Reviewing side-chain replacements in a minibinder for an Aquimarina DUF306 protein

The target is a DUF306 domain-containing protein from Aquimarina, possibly a single domain of it. Its site is a set of strands bearing hydrophobic side chains, bordered by charged loops and a short helical stretch. The binder is a 63-residue minibinder with two helices. All structures and binding effects described here are computed, and none has been measured.

Target sequence: MKHLFIILLFFTFSNTKNCNNKKTTDIHKDQTIQETIPSKFYIITLNGKDISEEKLHITFDKKSNSTYGFSGCNTFSCSYTDNKEIVSFESPISTKMYCEKKIKLEDSFLKSIIQSKSKHIKQDSLFLRDKNKKVLISGIRAKEE

Starting binder sequence: SNREIQREIDELEDVIVALLRRLSALFKSPEAGSPEVKRERAEIRETLNAIQGVVNELMDMLQ

This is the structural model for those sequences.
Amino acid sequence: MKHLFIILLFFTFSNTKNCNNKKTTDIHKDQTIQETIPSKFYIITLNGKDISEEKLHITFDKKSNSTYGFSGCNTFSCSYTDNKEIVSFESPISTKMYCEKKIKLEDSFLKSIIQSKSKHIKQDSLFLRDKNKKVLISGIRAKEE
Amino acid sequence: SNREIQREIDELEDVIVALLRRLSALFKSPEAGSPEVKRERAEIRETLNAIQGVVNELMDMLQ
Repeated sequence: MKHLFIILLFFTFSNTKNCNNKKTTDIHKDQTIQETIPSKFYIITLNGKDISEEKLHITFDKKSNSTYGFSGCNTFSCSYTDNKEIVSFESPISTKMYCEKKIKLEDSFLKSIIQSKSKHIKQDSLFLRDKNKKVLISGIRAKEE
Repeated sequence: SNREIQREIDELEDVIVALLRRLSALFKSPEAGSPEVKRERAEIRETLNAIQGVVNELMDMLQ
């Protein structure tokens, strides 16, 4: 009984590659058309610093012309426009929680969002650049089950 | 030519995408706090900064 269960688990692991490839590839390729569906990205770098552990995120909702997410202690939102990778962000509004250790991080992240003038997505990676083409923010698309 | 420059940008961005995925995987690692993982993340960060600089220069050449 236990040995048959172990063999079955090994056999199902061999089959999972088909599920992962089909599911991930098909959904992501369809979702390049899905600029009308909200798209969430976890932030990996901010101004050239690795901040993956902070779990900051930004979601773009092109349908409502809004972006929102987590900036370190607070949630934030702002209006934005996006036309063929040219973006403009209005000043964000945020919740008002006080986290002394996160103040500089939040200020830097929100300032970098406002300074962003272009948004480029390649595969599952996000790049927000300033007017001088310098990458201010990079991220990875959040995967949902 | 602009076509060749754009091809170089695309190839470098593929490398950047792979490095960003590696940073994400290292953060999720059970050993994320180890000196070895912290060193690899720092090396990836330095490599990302260098490649982004080259991409930025190539983008300026498309004019």

At the start, the binder's first helix lays I16, L20 and L23 across a patch formed by target I44, F127 and I140, while E13, D14 and R21 meet target H120, K122, Q123 and D124. The second helix runs from target D50 to target K133. Each round makes one replacement in the parent, meaning the best design so far.

In round 1, predicted binding after L23K deteriorates sharply. Binder L23, on the first helix, rests against target I44 and D50. The lysine keeps both contacts and adds a salt bridge to D50, while binder D14 loses its hydrogen bond to target Q123. These contacts do not readily explain so large a drop, and the parent stays.

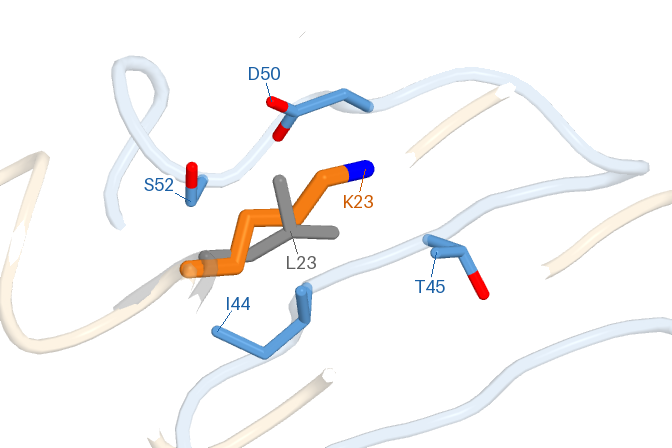
L23K is shown with the old side chain in gray, the new one in orange, and target I44, T45, D50 and S52 in blue. Dashes in these pictures mark polar contacts in a single prediction; only those that persist from model to model count as bonds in the text.

The short version for round 2, V17R, is likely worse binding. Binder V17 fits against target K122, Q123 and S125. With arginine the binder adopts another pose, in which this position touches target Y68. A long cation is probably hard to accommodate beside K122, and valine is kept.

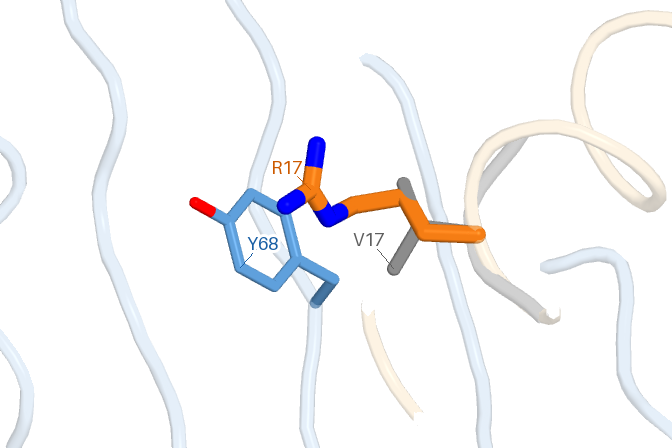
V17R is shown with target Y68.

Relative to the parent, L20E in round 3 greatly weakens the modelled association. Binder L20 sits among target I44, F127, S138 and I140, and the glutamate variant cannot be placed reliably. The likely cause is the cost of burying a charge on a mostly nonpolar surface. Leucine stays.

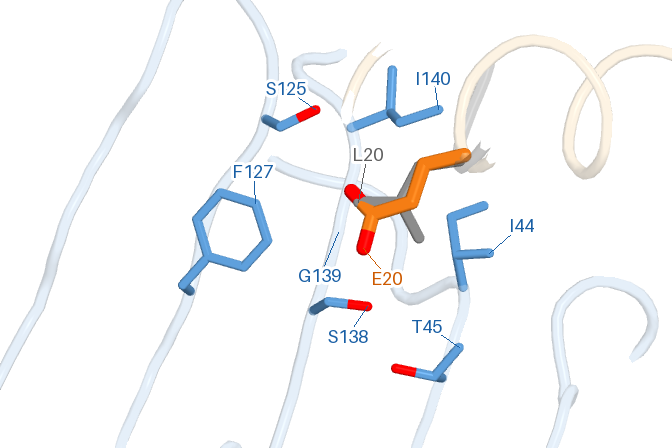
L20E is shown among target I44, F127, S138 and I140.

With R45Q in round 4, binding is expected to increase over the parent. Binder R45, on the second helix, lies against target G48 and K49. Glutamine still touches K49 and adds a hydrogen bond to the backbone of target D50. That bond may help, as may removing a positive charge beside a lysine. R45Q is carried forward.

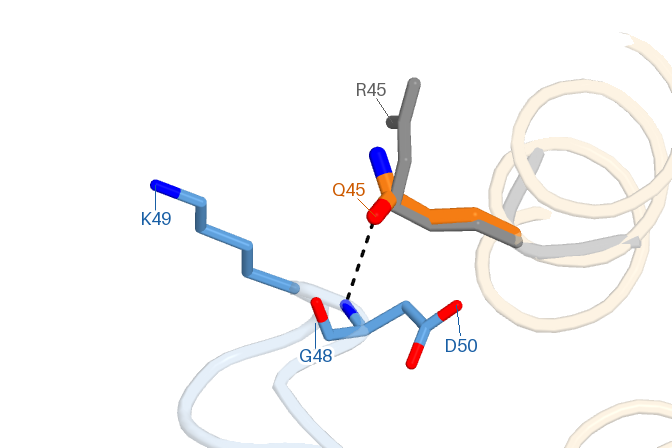
R45Q is shown beside target G48, K49 and D50.

Round 5 makes the replacement Q45F, and the predicted outcome is a steep decline. A phenyl ring cannot reproduce the glutamine's hydrogen bond to target D50, and no dependable pose emerges. This polar loop seems ill suited to a bulky hydrophobe, so glutamine remains.

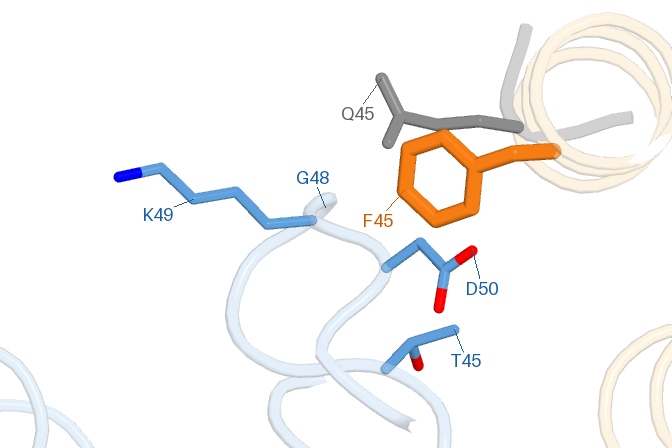
Q45F is shown beside target T45, G48, K49 and D50.

After L19V in round 6, computed binding deteriorates greatly. Neither residue at this first-helix position holds a lasting contact with the target, and the only gain is binder Q45 touching target D50. The interface does not explain the loss. Valine, shorter and less favorable in a helix, may unsettle the binder's own fold. L19 stays.

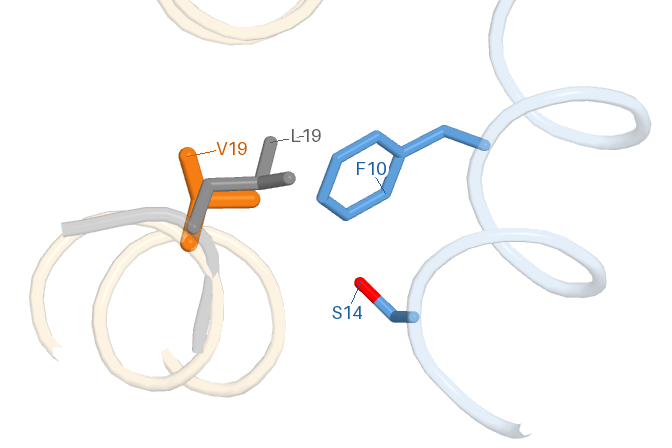
L19V is shown with target F10 and S14.

Round 7, E57P, comes down to likely much worse binding. Binder position 57 has no persistent target partner before or after. Proline lacks the backbone amide hydrogen that a helix needs, so it plausibly distorts the second helix where neighboring residues meet target K133. The replacement is dropped.

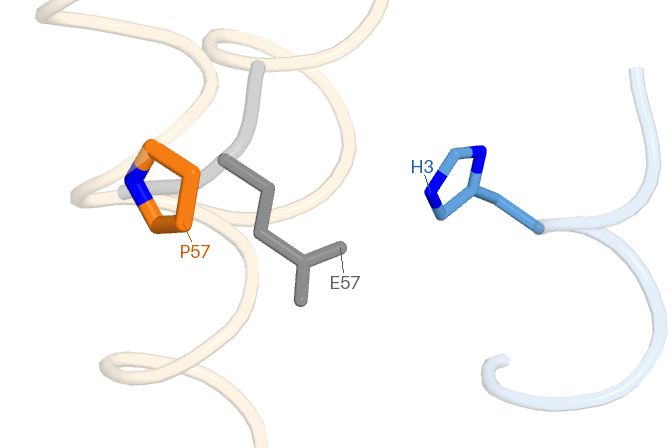
E57P is shown with target H3.

Against the parent carrying Q45, L23K in round 8 strengthens the predicted association. The lysine gives up the leucine's contact with target I44 and forms a salt bridge with target D50. Binder Q45 shifts from target K49 toward D50 and hydrogen bonds to target T45, and binder R21 gains packing against target Q123. The bond from binder D14 to target Q123 is lost, as is the contact of binder L20 with target S138.

The same replacement fares far worse in round 1, and the two parents differ only at position 45. One reading is that K23, R41 and R45 together crowd too much positive charge around target D50, whereas Q45 leaves room for the lysine. L23K joins the parent.

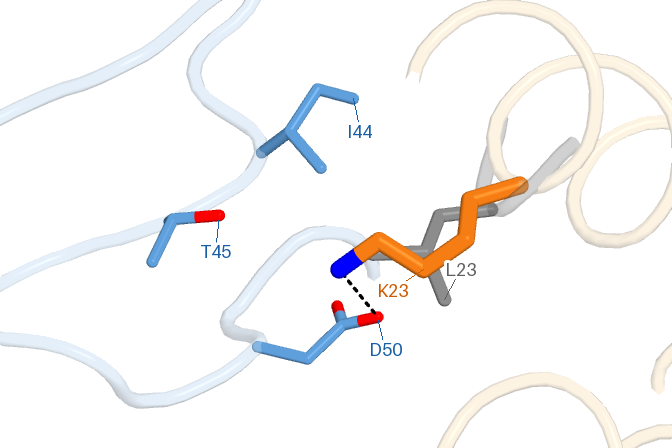
L23K is shown beside target I44, T45 and D50.

In round 9, K38R is expected to leave binding about level with the parent. Binder K38 only grazes target E53, while arginine makes a salt bridge to it and binder Q45 regains target K49. An ion pair at the rim may barely repay the cost of shedding water. K38 is kept.

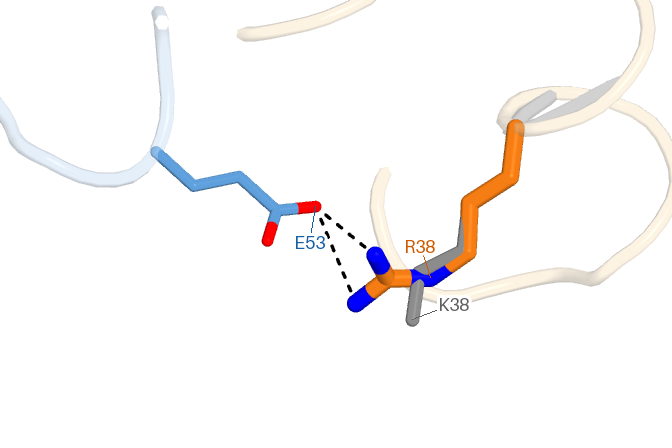
K38R is shown with target E53.

Round 10 introduces L20S, and the computed result is a large decline. The parent's leucine covers target I44 and F127, whereas the serine variant has no well-defined placement. Serine is uncharged, so losing the nonpolar fit appears damaging even without a buried charge. The parent stands.

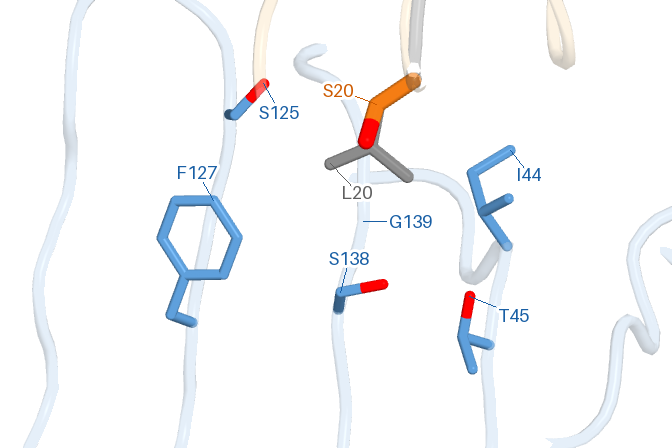
L20S is shown among target I44, S125, F127 and S138.

Predicted binding improves after D60N in round 11. Near the end of the second helix, binder D60 only brushes target N132 and K133 in this parent. Asparagine hydrogen bonds to the N132 backbone and lies against K133, and binder N56 also gains packing on K133. The amide can donate a hydrogen bond where a carboxylate cannot, which may explain the gain. D60N is carried forward.

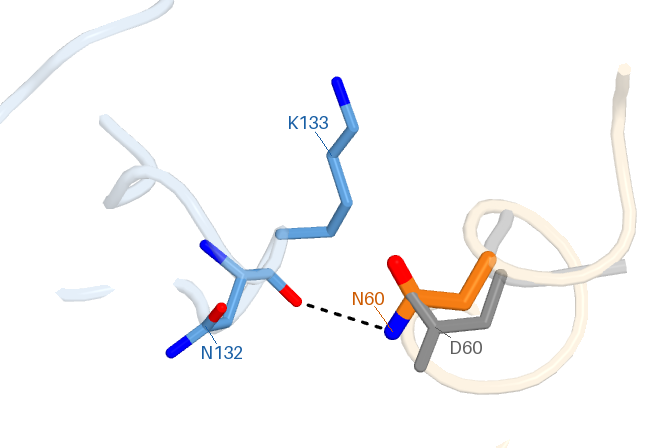
D60N is shown beside target N132 and K133.

For R21I in round 12, the verdict is likely far worse binding. Binder R21 hydrogen bonds to target Q123 and forms a salt bridge with target D124. Isoleucine can do neither, and the binder moves to a pose where it just skims target S77 and I93. The arginine probably helps hold the first helix in register, and it stays.

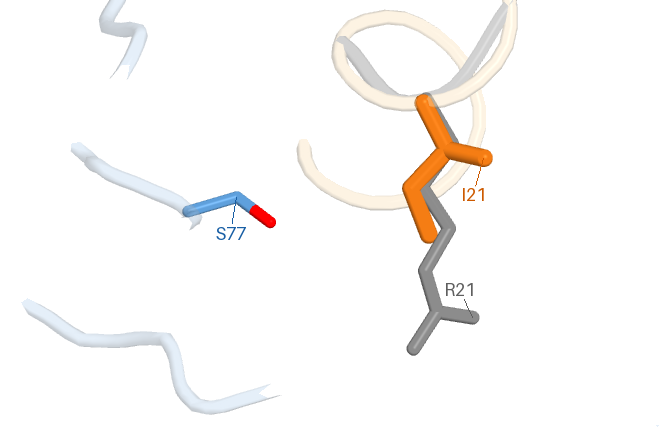
R21I is shown with target S77.

Compared with the parent, E13D in round 13 weakens the modelled association. Binder E13 has a hydrogen bond to target H120 and a salt bridge to target K122. Aspartate still touches K122 but loses both polar links, although binder V17 gains contact with target F127. Since the charge is unchanged, reach seems to be what matters. Glutamate is retained.

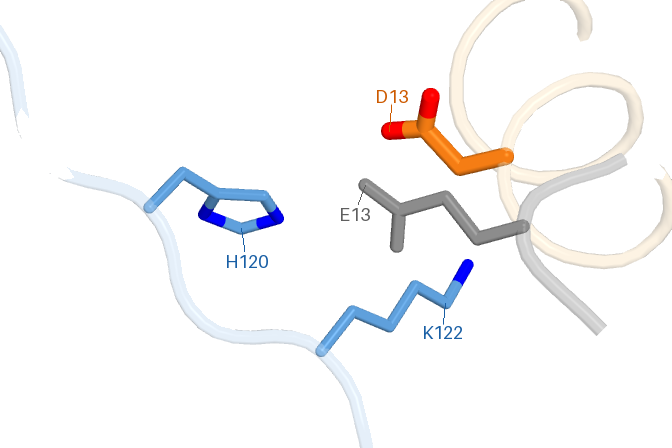
E13D is shown beside target H120 and K122.

With F27Q in round 14, binding is expected to stay roughly level. Both side chains lie against target S52 and E53. Binder L20 and K23 regain target S138 and I44 respectively, binder R41 adds a hydrogen bond to target S52, and binder R21 loses its packing on target Q123. This polar edge apparently does not require a ring, but with no clear gain the parent keeps F27.

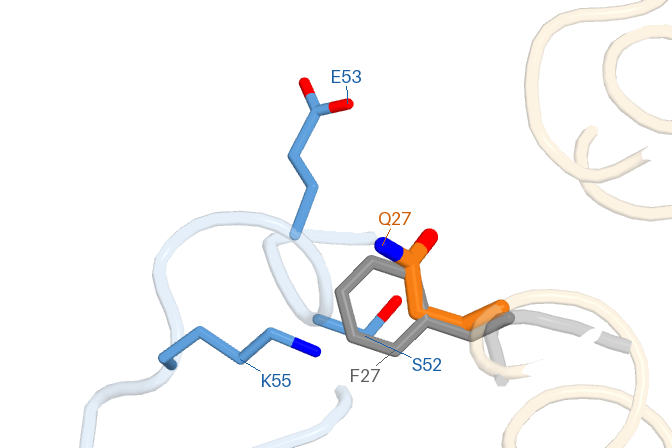
F27Q is shown beside target S52, E53 and K55.

Round 15 brings R41I, and the predicted outcome is a severe decline. Binder R41 forms salt bridges with target D50 and E53. Isoleucine finds no stable partner and the pose changes, suggesting that the arginine anchors the second helix to this acidic stretch. R41 stays.

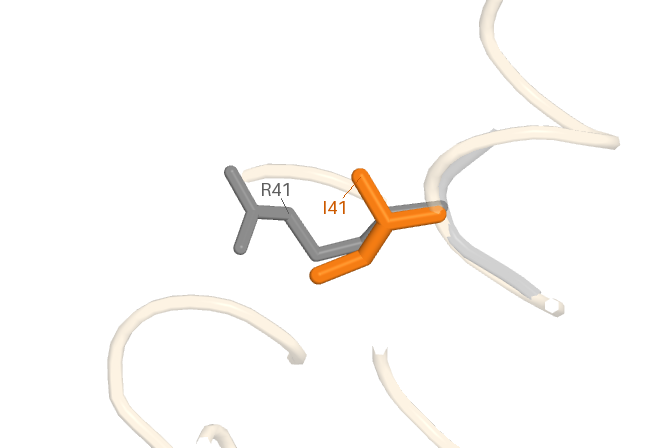
R41I is shown with no target residue near enough to draw.

Modelled binding deteriorates heavily after L20Y in round 16. Leucine nestles against target I44 and F127, while the tyrosine variant yields no trustworthy pose. Its larger, rigid, hydroxyl-tipped ring may not fit. Taken with glutamate and serine, this suggests that the position needs both nonpolar character and a suitable size. Leucine is kept.

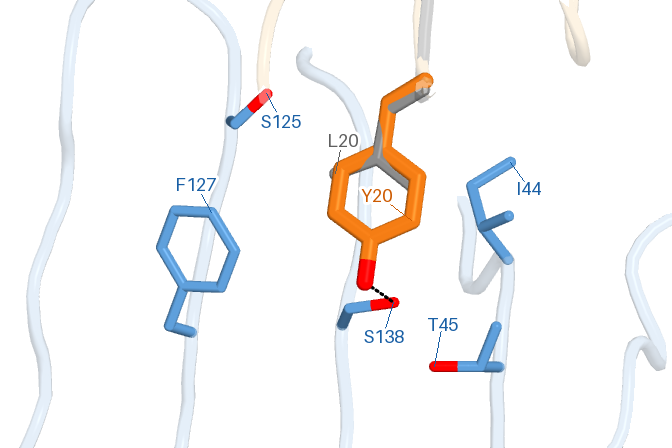
L20Y is shown among target I44, S125, F127 and S138.

The short version for round 17, N56Y, is likely no real change in binding. Binder N56 hydrogen bonds to the backbone of target N132 and K133. Tyrosine trades those bonds for broader contact along target N132, K133 and K134. The effects may roughly cancel, and N56 remains.

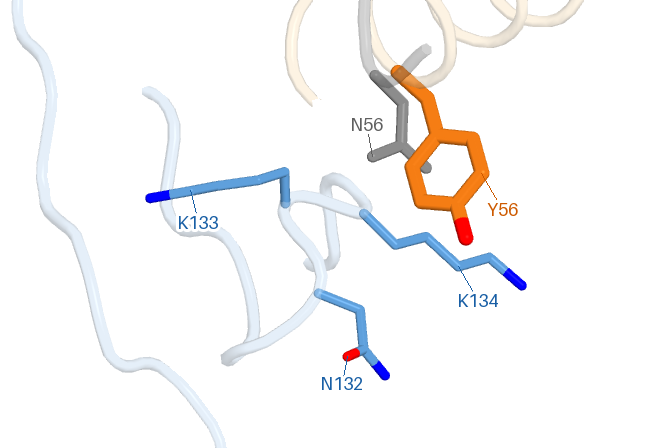
N56Y is shown beside target N132, K133 and K134.

The best design overall is L23K+R45Q+D60N. It is predicted to bind far better than the start, and its interface is modelled with confidence.

Final binder sequence: SNREIQREIDELEDVIVALLRRKSALFKSPEAGSPEVKRERAEIQETLNAIQGVVNELMNMLQ

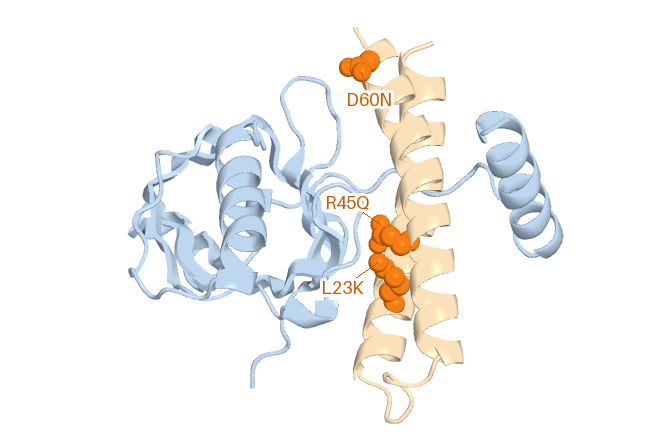
The final complex is shown with the target in pale blue, the binder in pale orange, and the side chains from L23K+R45Q+D60N as orange spheres.

The predictions favor a closely fitted hydrophobic center held in place by long charged side chains. Binder position 20 does best as leucine over target I44 and F127, with a compact valine at 17. Around them, the models favor glutamate at 13 to reach target H120 and K122, arginine at 21 for target Q123 and D124, and arginine at 41 for target D50 and E53. Neutral amides suit binder positions 45 and 60, where they hydrogen bond to target T45 and the backbone of target N132. Lysine at 23 is favored with glutamine at 45 and strongly disfavored with arginine there.

Binder positions 27, 38 and 56 tolerate the replacements tried, without predicted benefit. The predictions argue against polar or oversized residues at 20, arginine at 17, a shorter acid at 13, isoleucine in place of either anchoring arginine, and phenylalanine at 45. They also argue against valine at 19 and proline at 57, which probably harm the helices that present the interface.